Researcher: The target is a nuclear transport factor 2 family protein from Gammaproteobacteria.

Target sequence: MKLDPTVTPYNSLNPQYQQESAMNPPTGLEYLLELESIKSLKHRYIRCMTLSLWDELESLLTEDAYSAYSDGKYVFEGRAALMDFLRNQHGGEVPTSLGYWQVGMPEITLDSHSSARGLWGMYHYYLDKQNDQQLEMFCYYEDEYRKEDGTWRISRTGYQRVMEQSLERNGSFTLNVG

Starting binder: GKLTPSQERFLEYVFAMGTDILDLEDDGPDLYIYFAIKNFLQSVLEKLDPEEDAEKVRRTREILAN

In silico complex, binder last:
Amino acid sequence: MKLDPTVTPYNSLNPQYQQESAMNPPTGLEYLLELESIKSLKHRYIRCMTLSLWDELESLLTEDAYSAYSDGKYVFEGRAALMDFLRNQHGGEVPTSLGYWQVGMPEITLDSHSSARGLWGMYHYYLDKQNDQQLEMFCYYEDEYRKEDGTWRISRTGYQRVMEQSLERNGSFTLNVG
Amino acid sequence: GKLTPSQERFLEYVFAMGTDILDLEDDGPDLYIYFAIKNFLQSVLEKLDPEEDAEKVRRTREILAN
Repeated sequence: MKLDPTVTPYNSLNPQYQQESAMNPPTGLEYLLELESIKSLKHRYIRCMTLSLWDELESLLTEDAYSAYSDGKYVFEGRAALMDFLRNQHGGEVPTSLGYWQVGMPEITLDSHSSARGLWGMYHYYLDKQNDQQLEMFCYYEDEYRKEDGTWRISRTGYQRVMEQSLERNGSFTLNVG
Repeated sequence: GKLTPSQERFLEYVFAMGTDILDLEDDGPDLYIYFAIKNFLQSVLEKLDPEEDAEKVRRTREILAN
């Protein structure tokens, strides 16, 4: 068993940041309102992912947002890097792929008035039209959230894959888009 | 070239991840990201000039030859 270090050396060296991060989380009605705000944030992120609403999605991330996929094989440090990936993942004018993400079963922890963590179950259906592949992934998102100027944003996102499978479609289906 | 600034930045980010980014011989990456990056790189090759963009073409082909 590891001792919980809890010590974040460089963050603990900033007295203002340390004071804000160490403040007790909200209670009562305020707690419930913050919880719902964070759920709404994640729902908006997922809707933006599915509908390719990249400008809105960008507004949901902190500038320093960190994302890690495939056990760290694909890491995007900063909002700009992640947005460059997301804007290019489906190709140009005619998308080469379509995705649908559904999240649920949130376990949200408010660590302070301005920091929180979330664990979410996730189902991802993905259609690669270029390679005629159908994919399904099941995972758990592990998110961190930070409140900036009164607005919750995602500061870290990534997931642990439970399983993923692909099927070659070979033309045995009908596809309607939109 | 013919790439948008966002495509240029993402291509450089893919190059920085390494030549084994599309390696399927080990426990593989998430397949949807694998296909997204593969499709992006293939689209990049269609847009680049093999003579004017020779180094980008070489590196892109090296990654795709996985």

Modeller: All structures and binding outcomes here come from computed models of the complex, not from measurements.

Researcher: What would you expect P29H to do to the strength of binding, if anything?

Modeller: Probably nothing. The binder's loop proline rests against target K73 and Y74. Histidine gives up that packing but keeps the backbone hydrogen bond to target R161, and new contacts from binder Y32 may offset the loss. The starting design remains the parent.

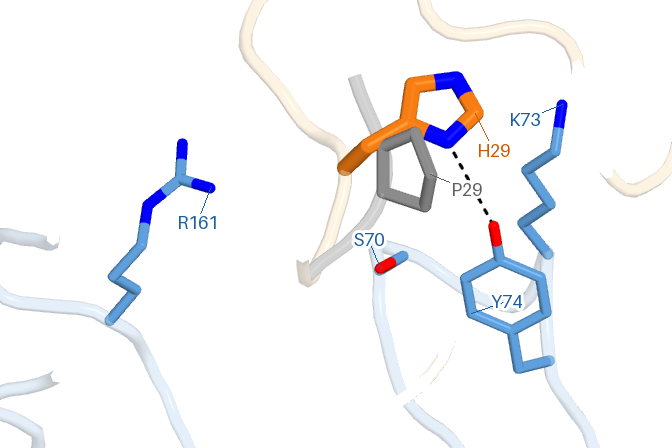
P29H is shown with the old side chain in gray, the new one in orange, and target S70, K73, Y74 and R161 in blue. In every panel, a dashed line is a polar contact in that particular model; a bond that most other predictions lack is treated as absent in the text.

Researcher: Predict the direction in which F10Y shifts affinity for the target.

Modeller: Neither direction; affinity is likely unchanged. In the binder's first helix, F10 lies against target D84 and F85. Tyrosine preserves the aromatic ring and both contacts, and also reaches target N88, so there seems to be room for its hydroxyl. The parent keeps F10.

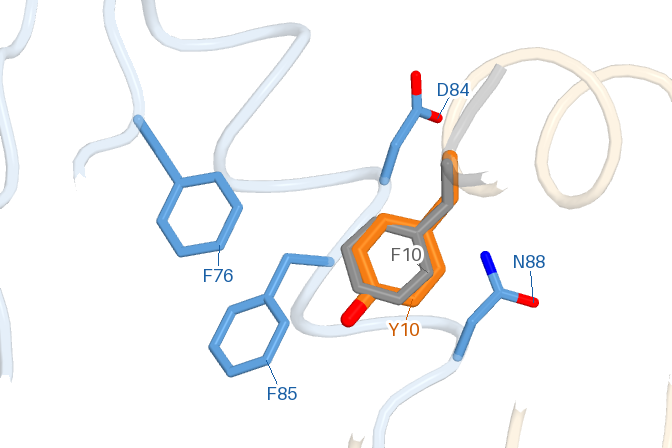
F10Y is shown with target F76, D84, F85 and N88.

Researcher: Is binding impaired by F10I?

Modeller: Yes, it is predicted to be severely impaired. This candidate cannot be placed reliably on the target, so its contacts are unknown. Since phenylalanine and tyrosine both serve, a shorter, branched side chain probably cannot replace a flat ring against target D84 and F85.

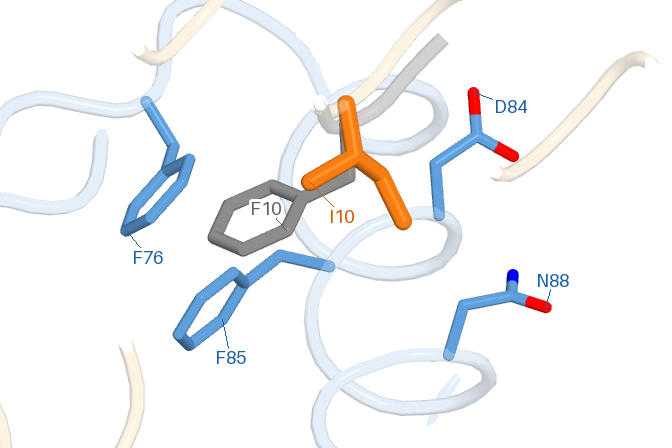
F10I is shown with target F76, D84, F85 and N88.

Researcher: I'm thinking about E25D for the binder. Is it worth it?

Modeller: Not for binding; no change is expected. Neither side chain makes a lasting contact with the target from this loop position, so shortening it while keeping the charge presumably matters little. E25 stays.

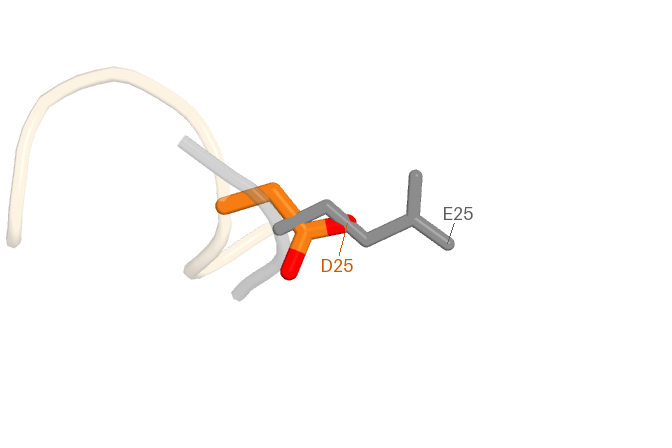
E25D is shown with no target residue near enough to draw.

Researcher: What effect on binding would you expect from R9S?

Modeller: Probably none. Arginine in the binder's first helix leans on target D84 and forms a salt bridge with it. Serine replaces both interactions with a hydrogen bond to the same residue, suggesting that a positive charge is dispensable here. The parent is unchanged.

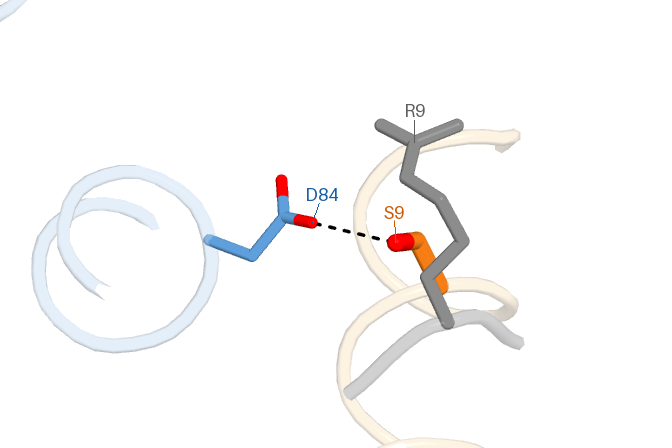
R9S is shown with target D84.

Researcher: Which way does D30Q move affinity?

Modeller: Neither way; predicted affinity holds. The binder's loop aspartate hydrogen-bonds to target S70 and Y159 and pairs with R161, but also sits near the target's negative E164. Glutamine keeps the backbone bond to S70 and lies against Y159 and R161, without the side-chain bonds or salt bridge. Relief of the repulsion may balance those losses. D30 stays.

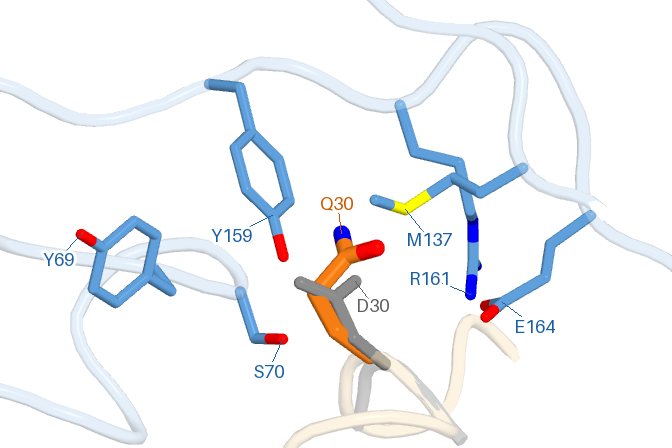
D30Q is shown with target Y69, S70, M137, Y159, R161 and E164.

Researcher: Does P29Q impair binding?

Modeller: Not at all; binding is predicted to improve. Where proline only packs, glutamine's amide hydrogen-bonds to target K73 and Y74, and the backbone bond to target R161 survives. Binder D26 also gains a salt bridge to K73, although the first helix loses some packing. Histidine brings no gain here, so the new polar contacts are a likelier cause than removal of proline. This candidate becomes the parent.

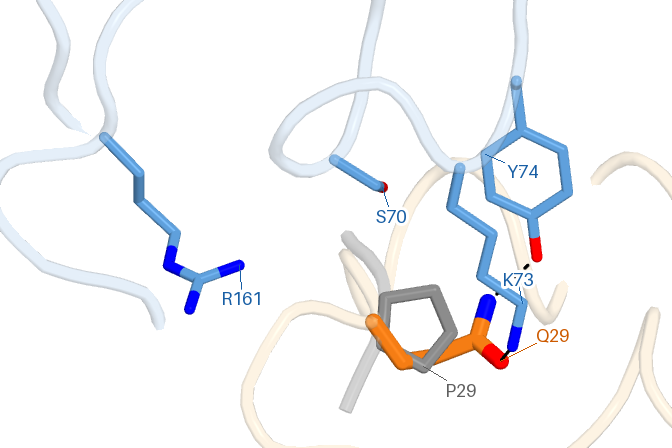
P29Q is shown with target S70, K73, Y74 and R161.

Researcher: Would K47Q be worth making?

Modeller: Not for binding, which is expected to stay level. Lysine in the binder's second helix only grazes target E93, and glutamine only grazes target G92. Such marginal contact probably explains why the charge matters little. The parent keeps K47.

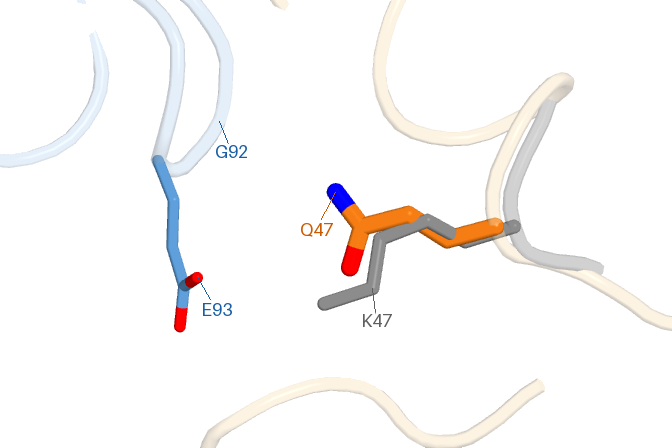
K47Q is shown with target G92 and E93.

Researcher: What should Q42S do to binding strength?

Modeller: Probably nothing. From the binder's second helix, glutamine rests on target Q130 and hydrogen-bonds to N131, whereas serine hardly reaches Q130. Binder N39 picks up hydrogen bonds to both target residues, which may compensate. The substitution is not carried forward.

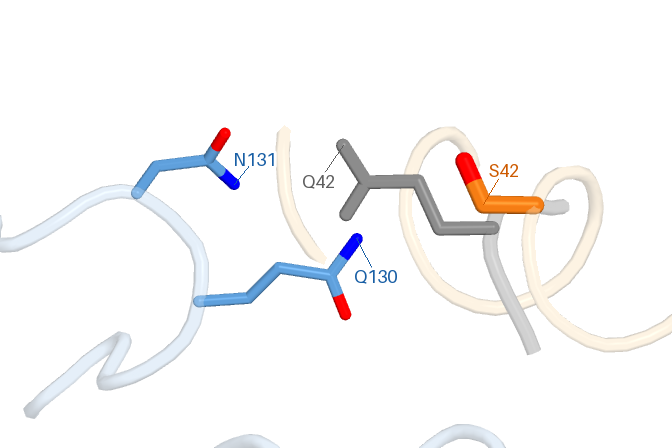
Q42S is shown with target Q130 and N131.

Researcher: Predict how affinity shifts with S6Q.

Modeller: Downward; affinity likely drops sharply. The small serine in the binder's first helix hydrogen-bonds to target D84 and N88. Glutamine makes neither bond and lies against target R87 instead. Farther away, binder D30 loses its salt bridge to target R161. The longer side chain seems to overshoot its partners and may disturb how the binder sits, so S6 stays.

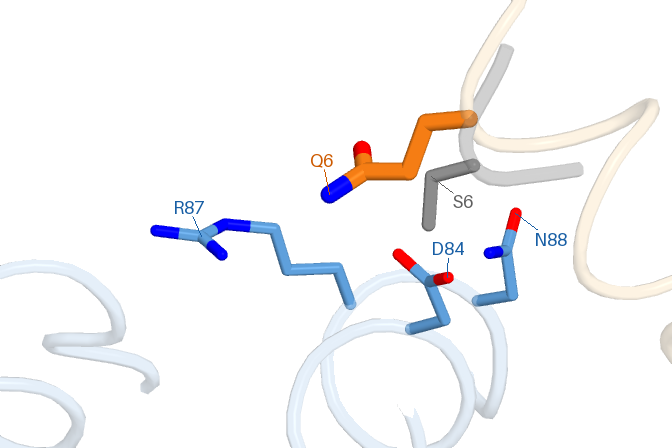
S6Q is shown with target D84, R87 and N88.

Researcher: Is binding harmed by L31K?

Modeller: No, it is preserved in the prediction. At the start of the binder's second helix, leucine lies against target E164 and bonds to it through its own backbone. Lysine keeps both contacts, touches target L135 and hydrogen-bonds to target S166. Losses elsewhere, including binder Q29's backbone bond to target R161, may cancel those additions. L31 stays.

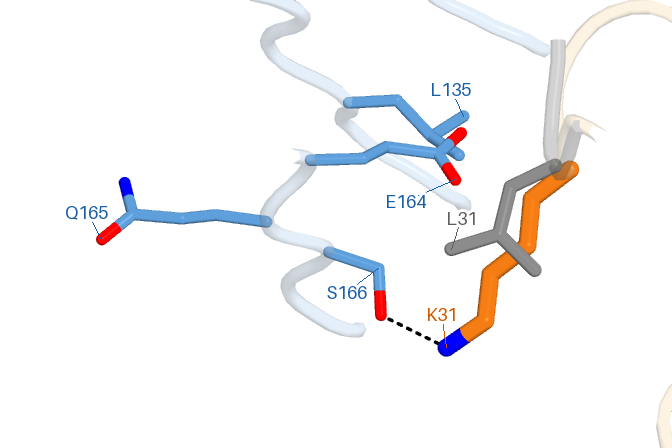
L31K is shown with target L135, E164, Q165 and S166.

Researcher: Is D27E worthwhile?

Modeller: Not for binding; no change is predicted. This binder loop aspartate bonds to target R161 through its backbone, while glutamate has no persistent target contact. Binder D30's salt bridge to R161 also disappears. The contacts do not explain why these losses are tolerated. The parent stands.

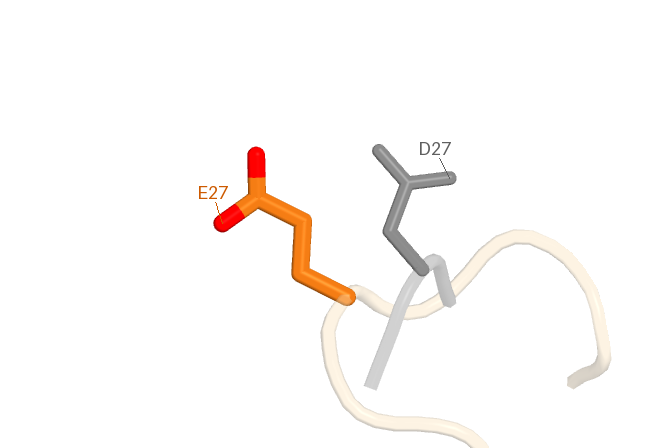
D27E is shown with no target residue near enough to draw.

Researcher: What would you expect A54P to do to binding?

Modeller: Probably nothing. Neither residue engages the target steadily from this position in the binder's third helix. Proline can disrupt helices, but no binding penalty is predicted here. The parent keeps alanine.

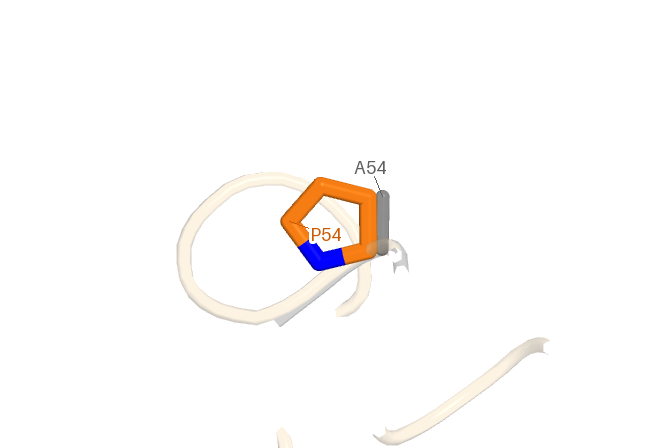
A54P is shown with no target residue near enough to draw.

Researcher: In which direction does D27P shift affinity?

Modeller: Upward; affinity likely rises. Proline keeps aspartate's backbone hydrogen bond to target R161 and adds no contact, while binder G28 and Y32 each lose an interaction, so the contacts do not explain the gain. Proline may stiffen the loop in a suitable shape, which flexible glutamate would not do. This candidate becomes the parent, with P29Q retained.

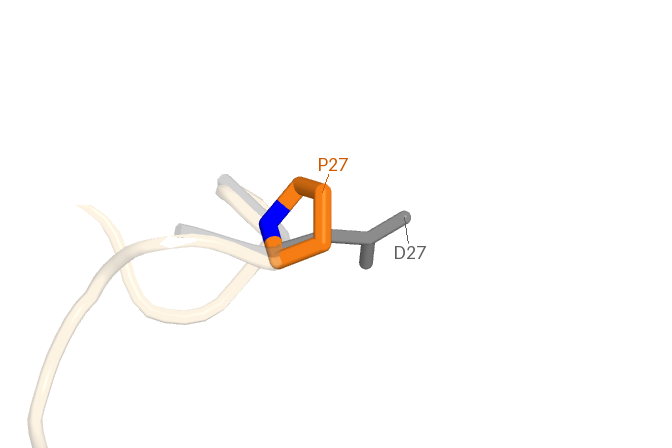
D27P is shown with no target residue near enough to draw.

Researcher: Is binding impaired by F40A?

Modeller: Yes, predicted binding is weaker. Phenylalanine in the binder's second helix covers target N88, whereas alanine touches target Q89 instead. A methyl group probably cannot fill the space the ring leaves. Binder Q29 and D30 also lose hydrogen bonds to target K73 and S70, respectively. F40 stays.

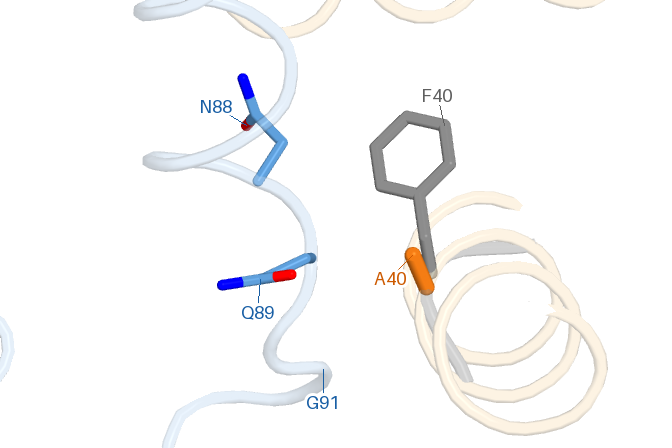
F40A is shown with target N88, Q89 and G91.

Researcher: I'm considering Y13V. Is it worth it?

Modeller: Probably not; binding is predicted to fall. From the binder's first helix, tyrosine hydrogen-bonds to the backbone of target V75 and rests against F76. Valine has no hydroxyl for that bond and only brushes F76. Either loss could be responsible, and the parent keeps Y13.

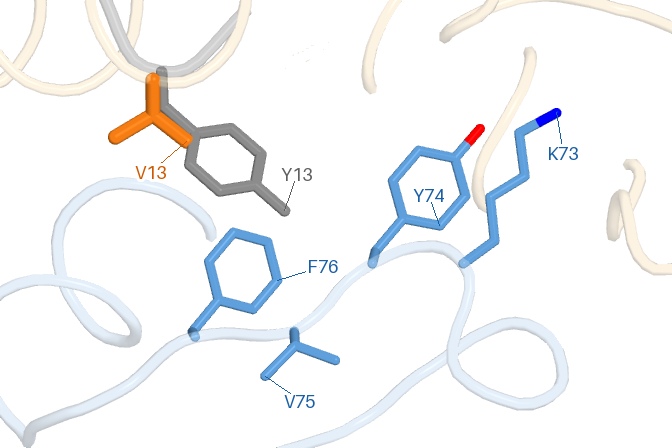
Y13V is shown with target K73, Y74, V75 and F76.

Researcher: What would D30E do to the strength of binding?

Modeller: Probably weaken it. Glutamate still hydrogen-bonds to target Y159 and the backbone of target S70, but loses aspartate's other bonds to S70 and the salt bridge to target R161. Glutamine also loses that bridge without a penalty, albeit in an earlier parent, so the bridge alone is an unlikely cause. The cost may come from keeping a charge without its partner. D30 stays.

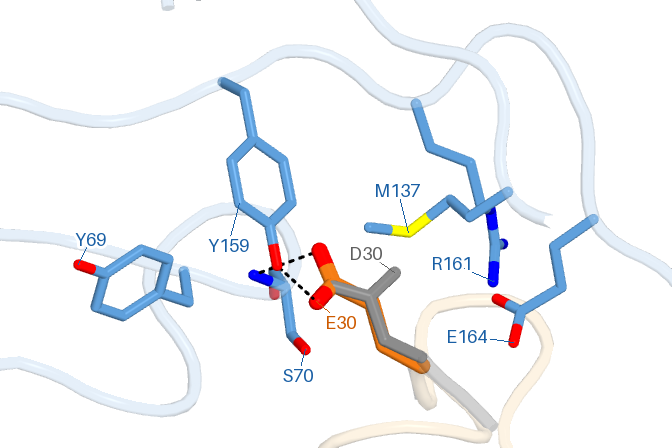
D30E is shown with target Y69, S70, M137, Y159, R161 and E164.

Researcher: Which candidate is best overall?

Modeller: The one carrying P29Q and D27P, which is predicted to bind far better than the starting design and has a confidently modelled interface.

Final binder: GKLTPSQERFLEYVFAMGTDILDLEDPGQDLYIYFAIKNFLQSVLEKLDPEEDAEKVRRTREILAN

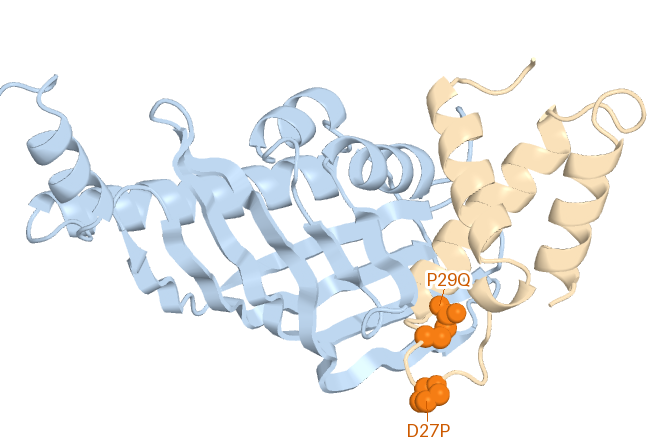
The final complex is shown with the target in pale blue, the binder in pale orange, and the substituted side chains P27 and Q29 as orange spheres.

Researcher: What does this target want from a binder?

Modeller: In the binder's first helix, the predictions favor a small hydrogen-bonding serine at position 6 for target D84 and N88, an aromatic ring at 10 against target F76, D84 and F85, and tyrosine at 13 to reach target V75 and F76.

In the binder's loop, they favor proline at 27 and glutamine at 29, whose amide bonds to target K73 and Y74. Aspartate at 30 suits target S70, Y159 and R161, though neutral glutamine appears tolerated.

In the second helix, they favor phenylalanine over alanine at 40, against target N88. Binder Y32 sits against target H124, Y126 and M137, binder I33 against target Y69, Y74 and F85, and binder F35 against a target patch that includes Q133 and L135. These look like places for aromatic or hydrophobic side chains, but no candidate tests them.

Binder positions 9, 25, 31, 42, 47 and 54 each accept their substitution with little predicted effect. The predictions argue most strongly against lengthening S6 to glutamine or exchanging F10's ring for isoleucine, and also against shrinking Y13 or F40 and extending D30 to glutamate.